Designing a nanobody against DNA polymerase III subunit chi

The target is DNA polymerase III subunit chi from a Candidatus Competibacteraceae bacterium: MPDHKENGRALLACRLADKAYRLGHTVYLFTASEPQAMALDDLLWTFRQDSFVPHERYPIASEDGSPVLIGTAPPVEVNAQVLINCTEALPAGFEHYERIVELVDSKTEVLAKSRERFRQYRDQGFAPETHKL

The starting nanobody, numbered sequentially like the target: QVQLVESGGGSVQPGESLRLSCQASGRISDFNYVAWYRQAPGKQRELVARIWSSGRTNYGDSAWGRFTISRDNTRNTVYLQMTSLNVEDTAVYYCNGSRPRPGTRIGFTYYWGRGTQVTVSS

The two are predicted to dock like this:
């Protein structure tokens, strides 16, 4: 059974991807594992009854890929406007994204890792949109 | 292939202004962003300013309130207007940019200019 925190992260990521899509933006949902990517892919179909978010798993076969892409590939490999970081790592290639969305766990040891990641964002002039889990 | 070429550097006195230019051999509008970085002797390279294709900007702490980045697509150039210069602004200024790889939503290419020297001394 997936734990409660993993479900909460997935739902928030879907809502944020939906919001960005409805504002006309392309999105990359950066995940830590293929199971996480699969769970998000499935959840995007069902998380809201009245919404349709065109999405697919990265890598894609065509240039016309869906506006929301989900994957484990480093963000440097994916061209999108909004990066949603569903991992606890610094996303390689984050500086190529105009907007960065962070999902931050409130646990003490996770907060320390998040603070270092945020320092690196600030060194590059970024102020990520931060959402607490 | 695609090159970024800086110009406009030079020597000035404290309080004076300079405008740096970064011209691309390709279309500047093809870049996701173009940015200015600087590196003073013995220091780490730091962001000065970045401008996105959307027109949105980011500024480094050292540039706050004194420098302005702008883009002119018809002249294929990104500018850095520097005002109220002081000795701490002495550095090599580098133009940097990121372009999507053509024909795909896969990847970006980084480009760096060779830099232009700015020297502020009394």
């Amino acid at each position: 059974m997936p734990d409660h925190k993993e479900n909460g992260r997935a739902l928030l990521a879907c809502r944020l991807a939906d919001k960005a899509y409805r504002l006309g933006h392309t999105v990359y949902l950066f995940t830590a594992s293929e199971p996480q990517a699969m769970a998000l892919d499935d959840l995007l179909w069902t998380f809201r009854q009245d919404s349709f978010v065109p999405h697919e798993r990265y890598p894609i076969a065509s240039e016309d890929g869906s506006p929301v892409l989900i994957g484990t590939a480093p963000p440097v490999e994916v061209n999108a406007q909004v990066l949603i970081n569903c991992t606890e790592a610094l996303p390689a290639g984050f500086e190529h994204y105009e907007r960065i969305v962070e999902l931050v766990d409130s646990k003490t040891e996770v907060l320390a890792k998040s603070r270092e990641r945020f320092r690196q964002y600030r060194d590059q002039g970024f102020a990520p949109e931060t959402h607490k889990l | 292939q695609v090159q970024l070429v800086e110009s406009g550097g030079g020597s000035v006195q404290p309080g004076e202004s300079l405008r740096l230019s970064c011209q691309a051999s390709g279309r500047i509008s093809d870049f996701n962003y173009v940015a200015w970085y600087r590196q003073a002797p013995g220091k780490q390279r730091e962001l000065v300013a970045r401008i996105w294709s959307s027109g949105r900007t980011n500024y480094g702490d050292s540039a706050w309130g004194r420098f302005t980045i702008s883009r002119d697509n018809t002249r294929n150039t990104v500018y850095l207007q520097m005002t109220s210069l002081n000795v701490e602004d002495t550095a090599v200024y580098y133009c940097n940019g990121s372009r999507p790889r053509p024909g795909t939503r896969i990847g970006f290419t980084y480009y760096w200019g060779r830099g232009t020297q700015v020297t502020v001394s009394s």

All structures and outcomes here are a structural model's predictions, plausible but never measured.

1. The binder's Y33 grazes the target's E95 and H96, and its I106 rests on target Y58. Its R105 lies against target T26, I60 and L69 and hydrogen-bonds to the backbone of S66 and N79. Do Y33V, R105Y and I106L weaken binding? No, predicted binding is about the same, and the working design stays. V33 and L106 make only glancing contact, while Y105 gives up the hydrogen bonds but lies against target T26, G65, S66 and L69. That packing, with new hydrogen bonds from CDR2, may offset the loss.

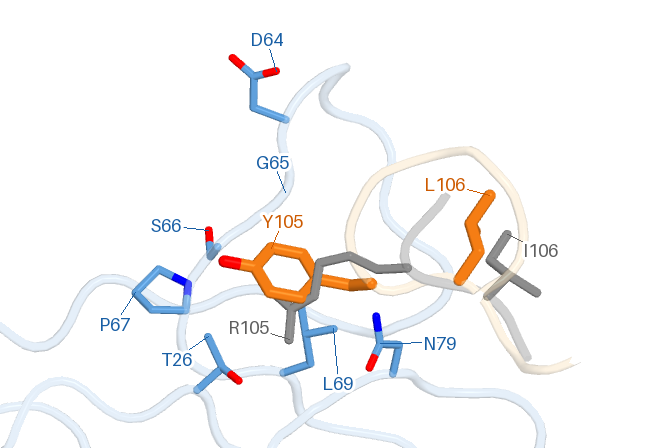
R105Y and I106L near target T26, S66, L69 and N79, with old side chains gray, new ones orange and target residues blue. Only one of the repeated predictions is pictured each time, with dashes for its possible hydrogen bonds; the text goes by what most predictions agree on, which may be fewer bonds.

2. The binder's N58 touches target G125 and hydrogen-bonds to its backbone, while R105 reaches the loops around target S66 and N79. Are N58S and R105L tolerated? No, predicted affinity falls, and both are dropped. S58 keeps the G125 contacts, but L105 only brushes target D64 and N79. Leucine is the likelier cause, having neither arginine's reach nor tyrosine's broad face.

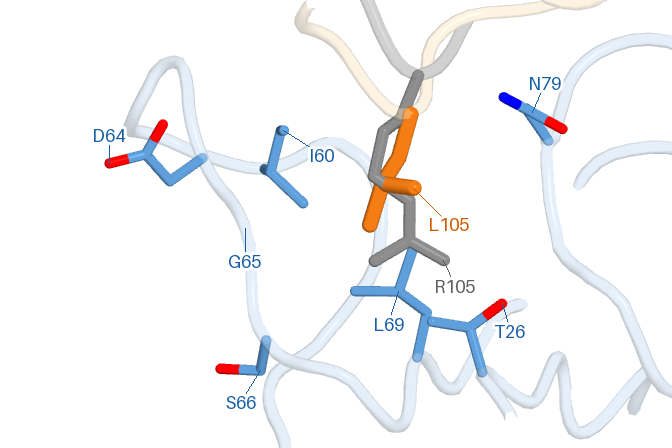
R105L near target I60, D64, S66 and N79.

3. The binder's W52 sits against target H96, Y97, E98 and F126, and its G107 pairs backbone to backbone with target E77. Which binds more strongly, the working design or a W52A, G107N variant? The working design, by a wide predicted margin. The model cannot place the variant with confidence. Alanine probably leaves the ring's seat empty, though asparagine may also disturb the CDR3 backbone.

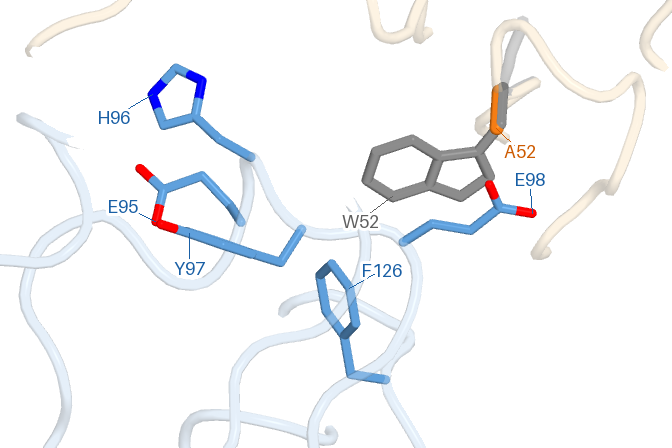
W52A, overlaid on the working design's pose, near target H96, Y97, E98 and F126.

4. The binder's P100 touches target N79, near the bond between G107 and target E77. Will P100L and G107L let it engage more strongly? No, less strongly in the model, so neither is kept. L100 still touches N79, while L107 bonds to the backbone of target V76 and rests on E77, V78 and N79. Binder R105 gains a salt bridge to E77 but leaves T26, and binder N58 loses G125. Replacing proline and glycine, which both shape loops, may shift the whole fit.

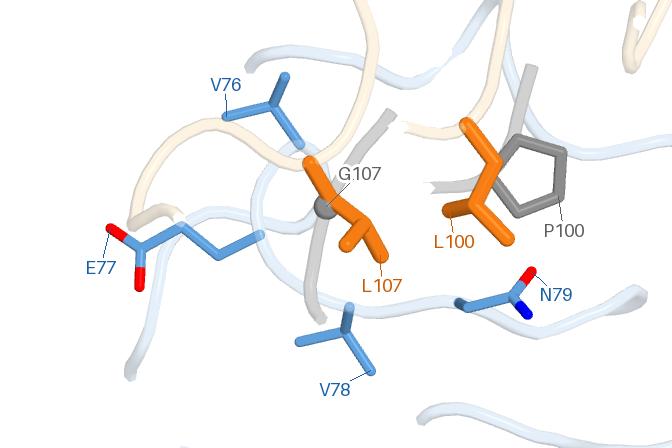
G107L and P100L near target V76, E77, V78 and N79.

5. In the binder's CDR2, W52 covers target H96, Y97, E98 and F126, R56 hydrogen-bonds to the backbone of E98, and N58 to that of G125. Is binding preserved with W52F, R56I and N58L? Preserved and improved, the model predicts, and this becomes the working design. F52 keeps the tryptophan's partners, I56 rests on E98, and L58 covers G125 and F126. Binder R50 also gains a hydrogen bond to target Q124. Nonpolar packing seems to suit this patch, though the credit cannot be divided among the mutations.

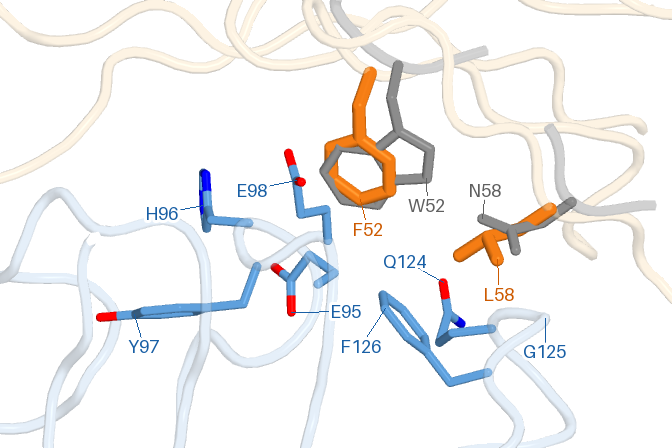
W52F and N58L near target H96, E98, G125 and F126.

6. The binder's I106 now only skims target Y58 and E77, while its Y110 hydrogen-bonds to target E95 and H96. Do I106L and Y110D leave binding unchanged? Yes, predicted binding is much the same, and the working design stands. L106 settles against target Y58, and D110 keeps a hydrogen bond to H96 but none to E95. The tyrosine ring appears dispensable, unless the leucine is compensating.

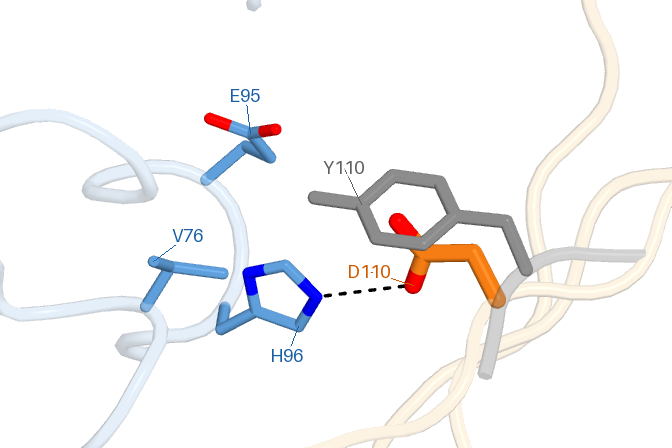
Y110D near target V76, E95 and H96.

7. The binder's N32 hydrogen-bonds to the backbone of target H96, F52 sits against H96 and its neighbours, and I106 skims target Y58 and E77. Do N32I, F52V and I106L make a weaker binder? Yes, much weaker by prediction, with no reliable pose, so they are discarded. Variants with L106 have held up before, which points to the other mutations. Isoleucine's side chain cannot hydrogen-bond, and valine is probably too small to replace a ring.

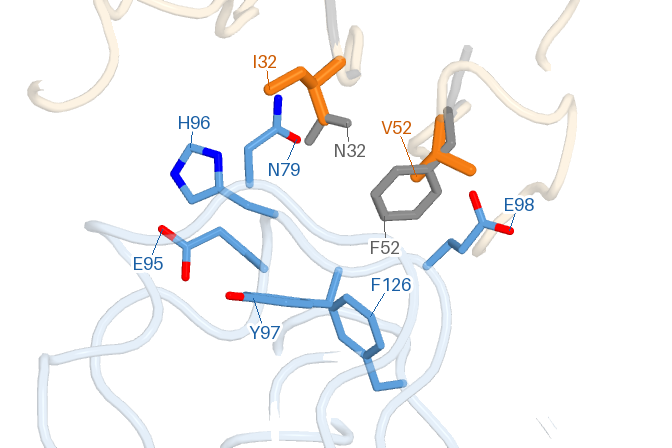
F52V and N32I, overlaid on the working design's pose, near target H96, Y97, E98 and F126.

8. The binder's S54 hydrogen-bonds to target E98, and its F108 nestles against target V78, N79 and H96. Are S54Y and F108R tolerated? No, predicted affinity drops sharply, and the working design is retained. No dependable complex emerges. Tyrosine may be too bulky for the serine's place, or arginine may bring a charge into a site better suited to a nonpolar ring.

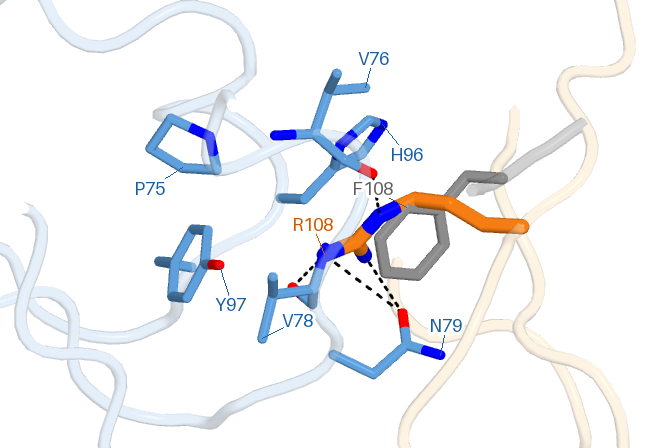
F108R near target V78, N79, H96 and Y97.

9. The binder's F52 faces the patch around target H96 and F126, and R105 now hydrogen-bonds to the backbone of target E63, D64 and N79. How does F52W with R105F rank against the working design? The working design is predicted to bind far more strongly, and the variant's placement is uncertain. Phenylalanine offers no polar group to those loops, although tyrosine managed there without hydrogen bonds. Tryptophan served in the starting design but may fit poorly beside I56 and L58.

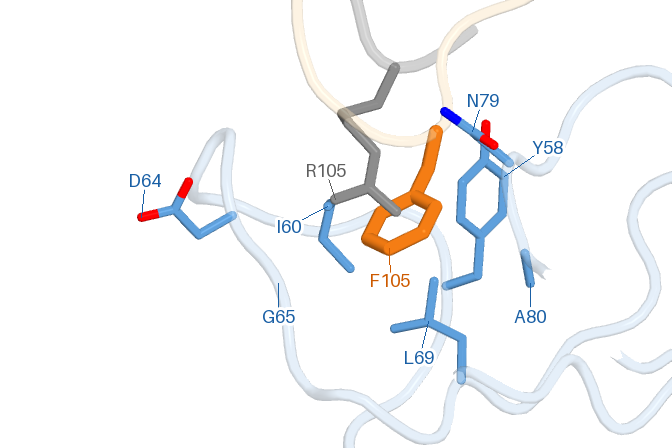
R105F, overlaid on the working design's pose, near target I60, D64, L69 and N79.

10. The binder's F52, S98 and Y110 all meet target H96, the latter pair through hydrogen bonds, and Y110 also bonds to target E95. Will F52I, S98A and Y110R strengthen binding? No, it is predicted to be far weaker, and none is kept. The model finds no convincing arrangement. Removing a ring and a hydroxyl while adding a positive charge probably strips H96 of its partners, whatever arginine might offer E95.

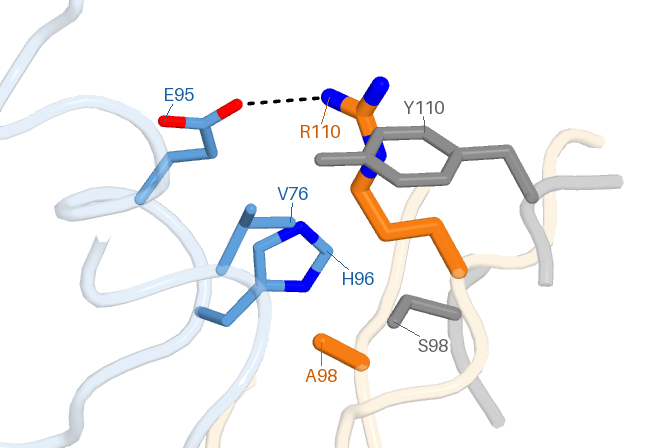
Y110R and S98A near target V76, E95 and H96.

11. The binder's F52 and L58 share target F126, with L58 also covering G125. Is binding preserved with F52W and L58I? No, it is greatly reduced in the model, which settles on no trustworthy pose, and the working design stays. These changes look conservative, but a larger ring and a side chain branching closer to the backbone may crowd each other around F126.

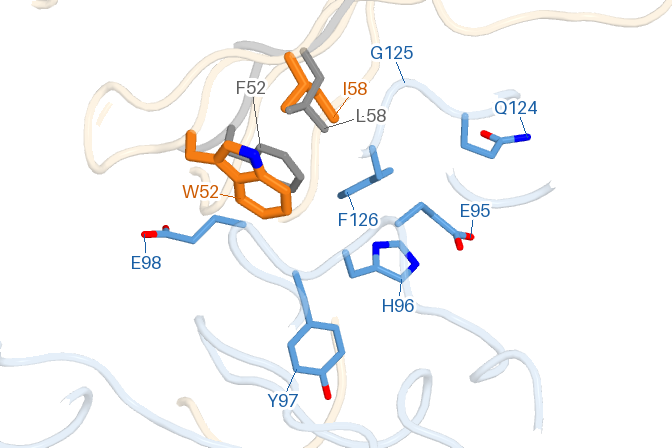
F52W and L58I near target H96, G125 and F126.

12. The binder's T104 has no lasting contact with the target, and I106 only skims target Y58 and E77. Do T104R and I106N leave binding unchanged? No, predicted binding goes up, and the working design takes both. R104 reaches target I60 and E63, while N106 stays at the edge of the interface. Binder R105 gains packing on target N79, and binder F108 a backbone bond with V76. A long, positive side chain plausibly suits this acidic loop, though asparagine may help by reshaping CDR3.

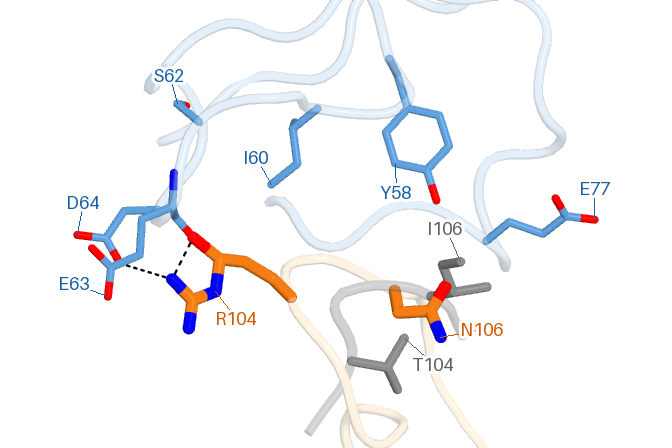
T104R and I106N near target Y58, I60, E63 and E77.

13. The binder's S29 makes no regular target contact, whereas Y110 lies against target E95 and H96 and hydrogen-bonds to both. Do S29A and Y110E weaken binding? No, the model predicts stronger binding, and both join the working design. A29 remains out of contact, and E110 sits near the like charge of E95, which would normally repel it. Binder R105 gains a hydrogen bond to the backbone of target D64, but the contacts at the mutated sites do not explain the improvement.

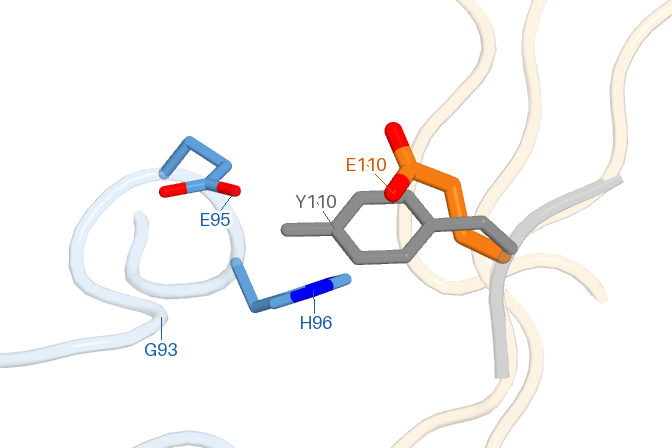
Y110E near target G93, E95 and H96.

14. The binder's F52 and I56 both touch target E98, while F108 rests on target N79 and H96 and bonds to the backbone of V76. Are F52L, I56E and F108M tolerated? No, much predicted affinity is lost, along with any credible pose, so they are set aside. Flexible chains replace the rings around H96, and a negative charge is introduced where it would face E98. Any of these could be responsible.

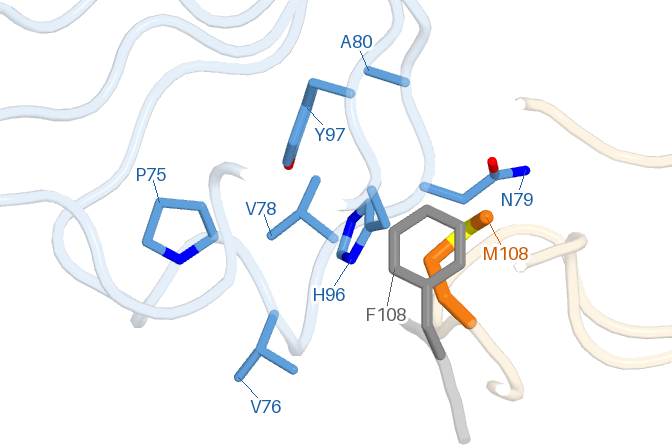
F108M near target V76, V78, N79 and H96.

15. The binder's R50 hydrogen-bonds to target Q124, and its Y59 grazes target G125. Which binds more strongly, an R50Y, Y59R variant or the working design? The working design is far ahead in the prediction, and the variant cannot be docked confidently. Since Y59 contributes little contact, the likelier cause is a rigid tyrosine failing to reproduce the arginine's bond to Q124.

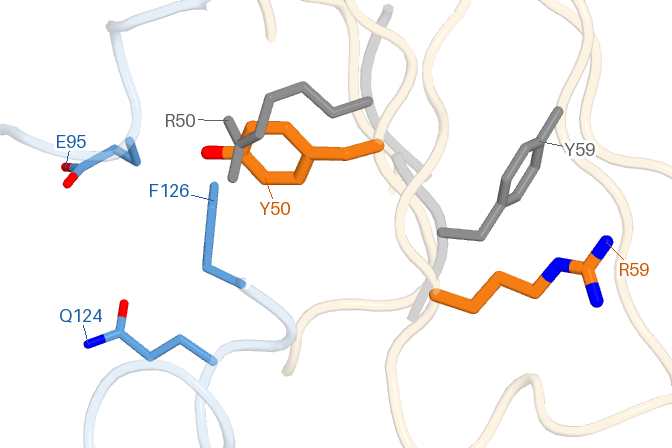
R50Y and Y59R near target E95, Q124 and F126.

16. The binder's S98 hydrogen-bonds to target H96, and R101 has no persistent partner on the target. Will S98D and R101G tighten binding? No, predicted binding is weaker, and neither is adopted. D98 keeps the bond to H96, and G101 remains out of contact. Binder G103 and R104 find new partners, but R105 loses its bonds to target D64 and S66, and F52 leaves target F126. A more flexible CDR3 or the added charge may be unsettling the fit.

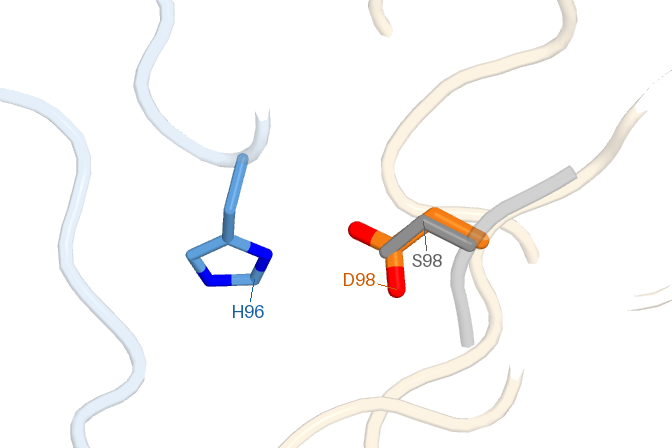
S98D near target H96.

17. The binder's Y33 leans on target H96, to which binder S98 hydrogen-bonds. Is binding preserved with Y33F and S98H? No, the predicted loss is large, and the working design remains. F33 still leans on H96, but H98 hardly reaches it, and contacts with target F126, D64 and V76 are lost. The bulkier histidine is the likelier cause, as it fails to make the serine's bond.

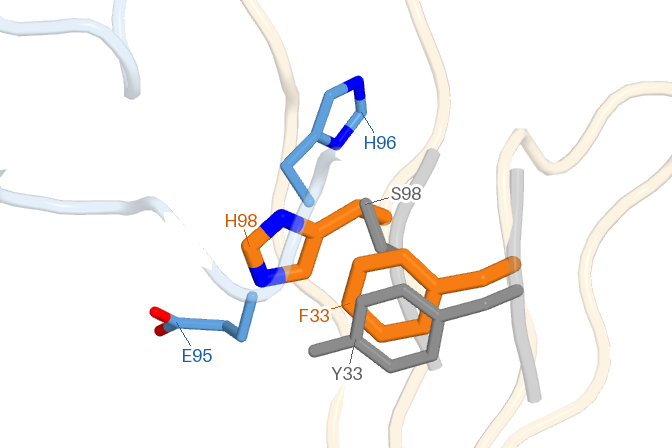
Y33F and S98H near target E95 and H96.

18. The binder's F52 spans target H96, Y97, E98 and F126, I56 rests on E98, and R104 now only brushes target I60. Do F52W, I56R and R104T, all starting residues, leave binding unchanged? No, predicted binding falls steeply, and they are rejected. W52 keeps only E98 and F126. R56 bonds to the backbone of E98 and T104 to target N79, but binder Y37, L47 and R50 all lose target Q124. In these altered surroundings, the larger ring may push the binder out of position.

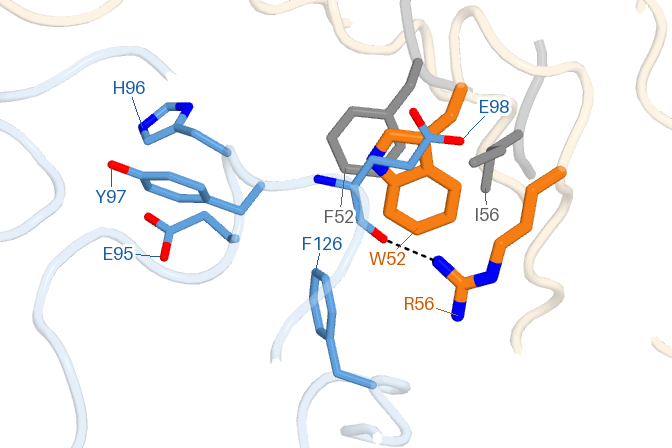
F52W and I56R near target H96, Y97, E98 and F126.

The best design comes from variant 13 and carries S29A, W52F, R56I, N58L, T104R, I106N and Y110E. It is predicted to bind far better than the start, with a confidently modelled interface: QVQLVESGGGSVQPGESLRLSCQASGRIADFNYVAWYRQAPGKQRELVARIFSSGITLYGDSAWGRFTISRDNTRNTVYLQMTSLNVEDTAVYYCNGSRPRPGRRNGFTEYWGRGTQVTVSS

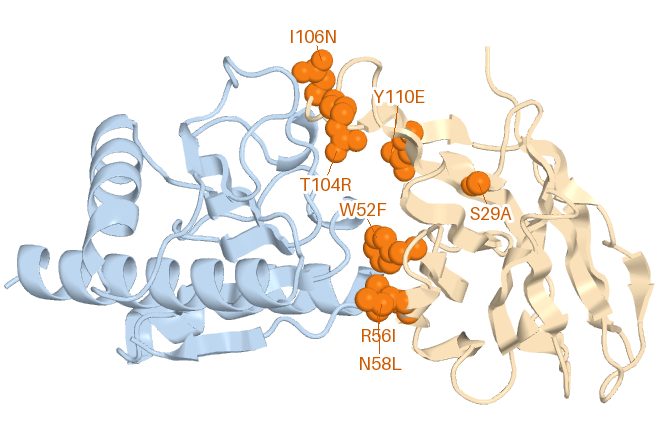
The final complex, with the target pale blue, the binder pale orange and side chains that differ from the start as orange spheres.

The predictions favor a binder that surrounds target H96, with rings at 52 and 108, packing from Y33, and hydrogen bonds from the small, polar N32 and S98. They favor F52 together with nonpolar I56 and L58 over the target's E98, G125 and F126, with S54 bonding to E98. Binder Y37, L47 and R50 hold target Q124. In CDR3, a long, polar R105 reaches the target's loops around S66 and N79, and G107 pairs with the backbone of E77. Positions 104, 106 and 110 are more adaptable, and even an acidic residue is accepted at 110.

The predictions discourage nonaromatic residues at 52 or 108, tryptophan at 52 in the remodelled CDR2, bulk at 54, 98 or 107, leucine or phenylalanine at 105, and replacing R50. Each was tested alongside other mutations, so these cautions remain inferences.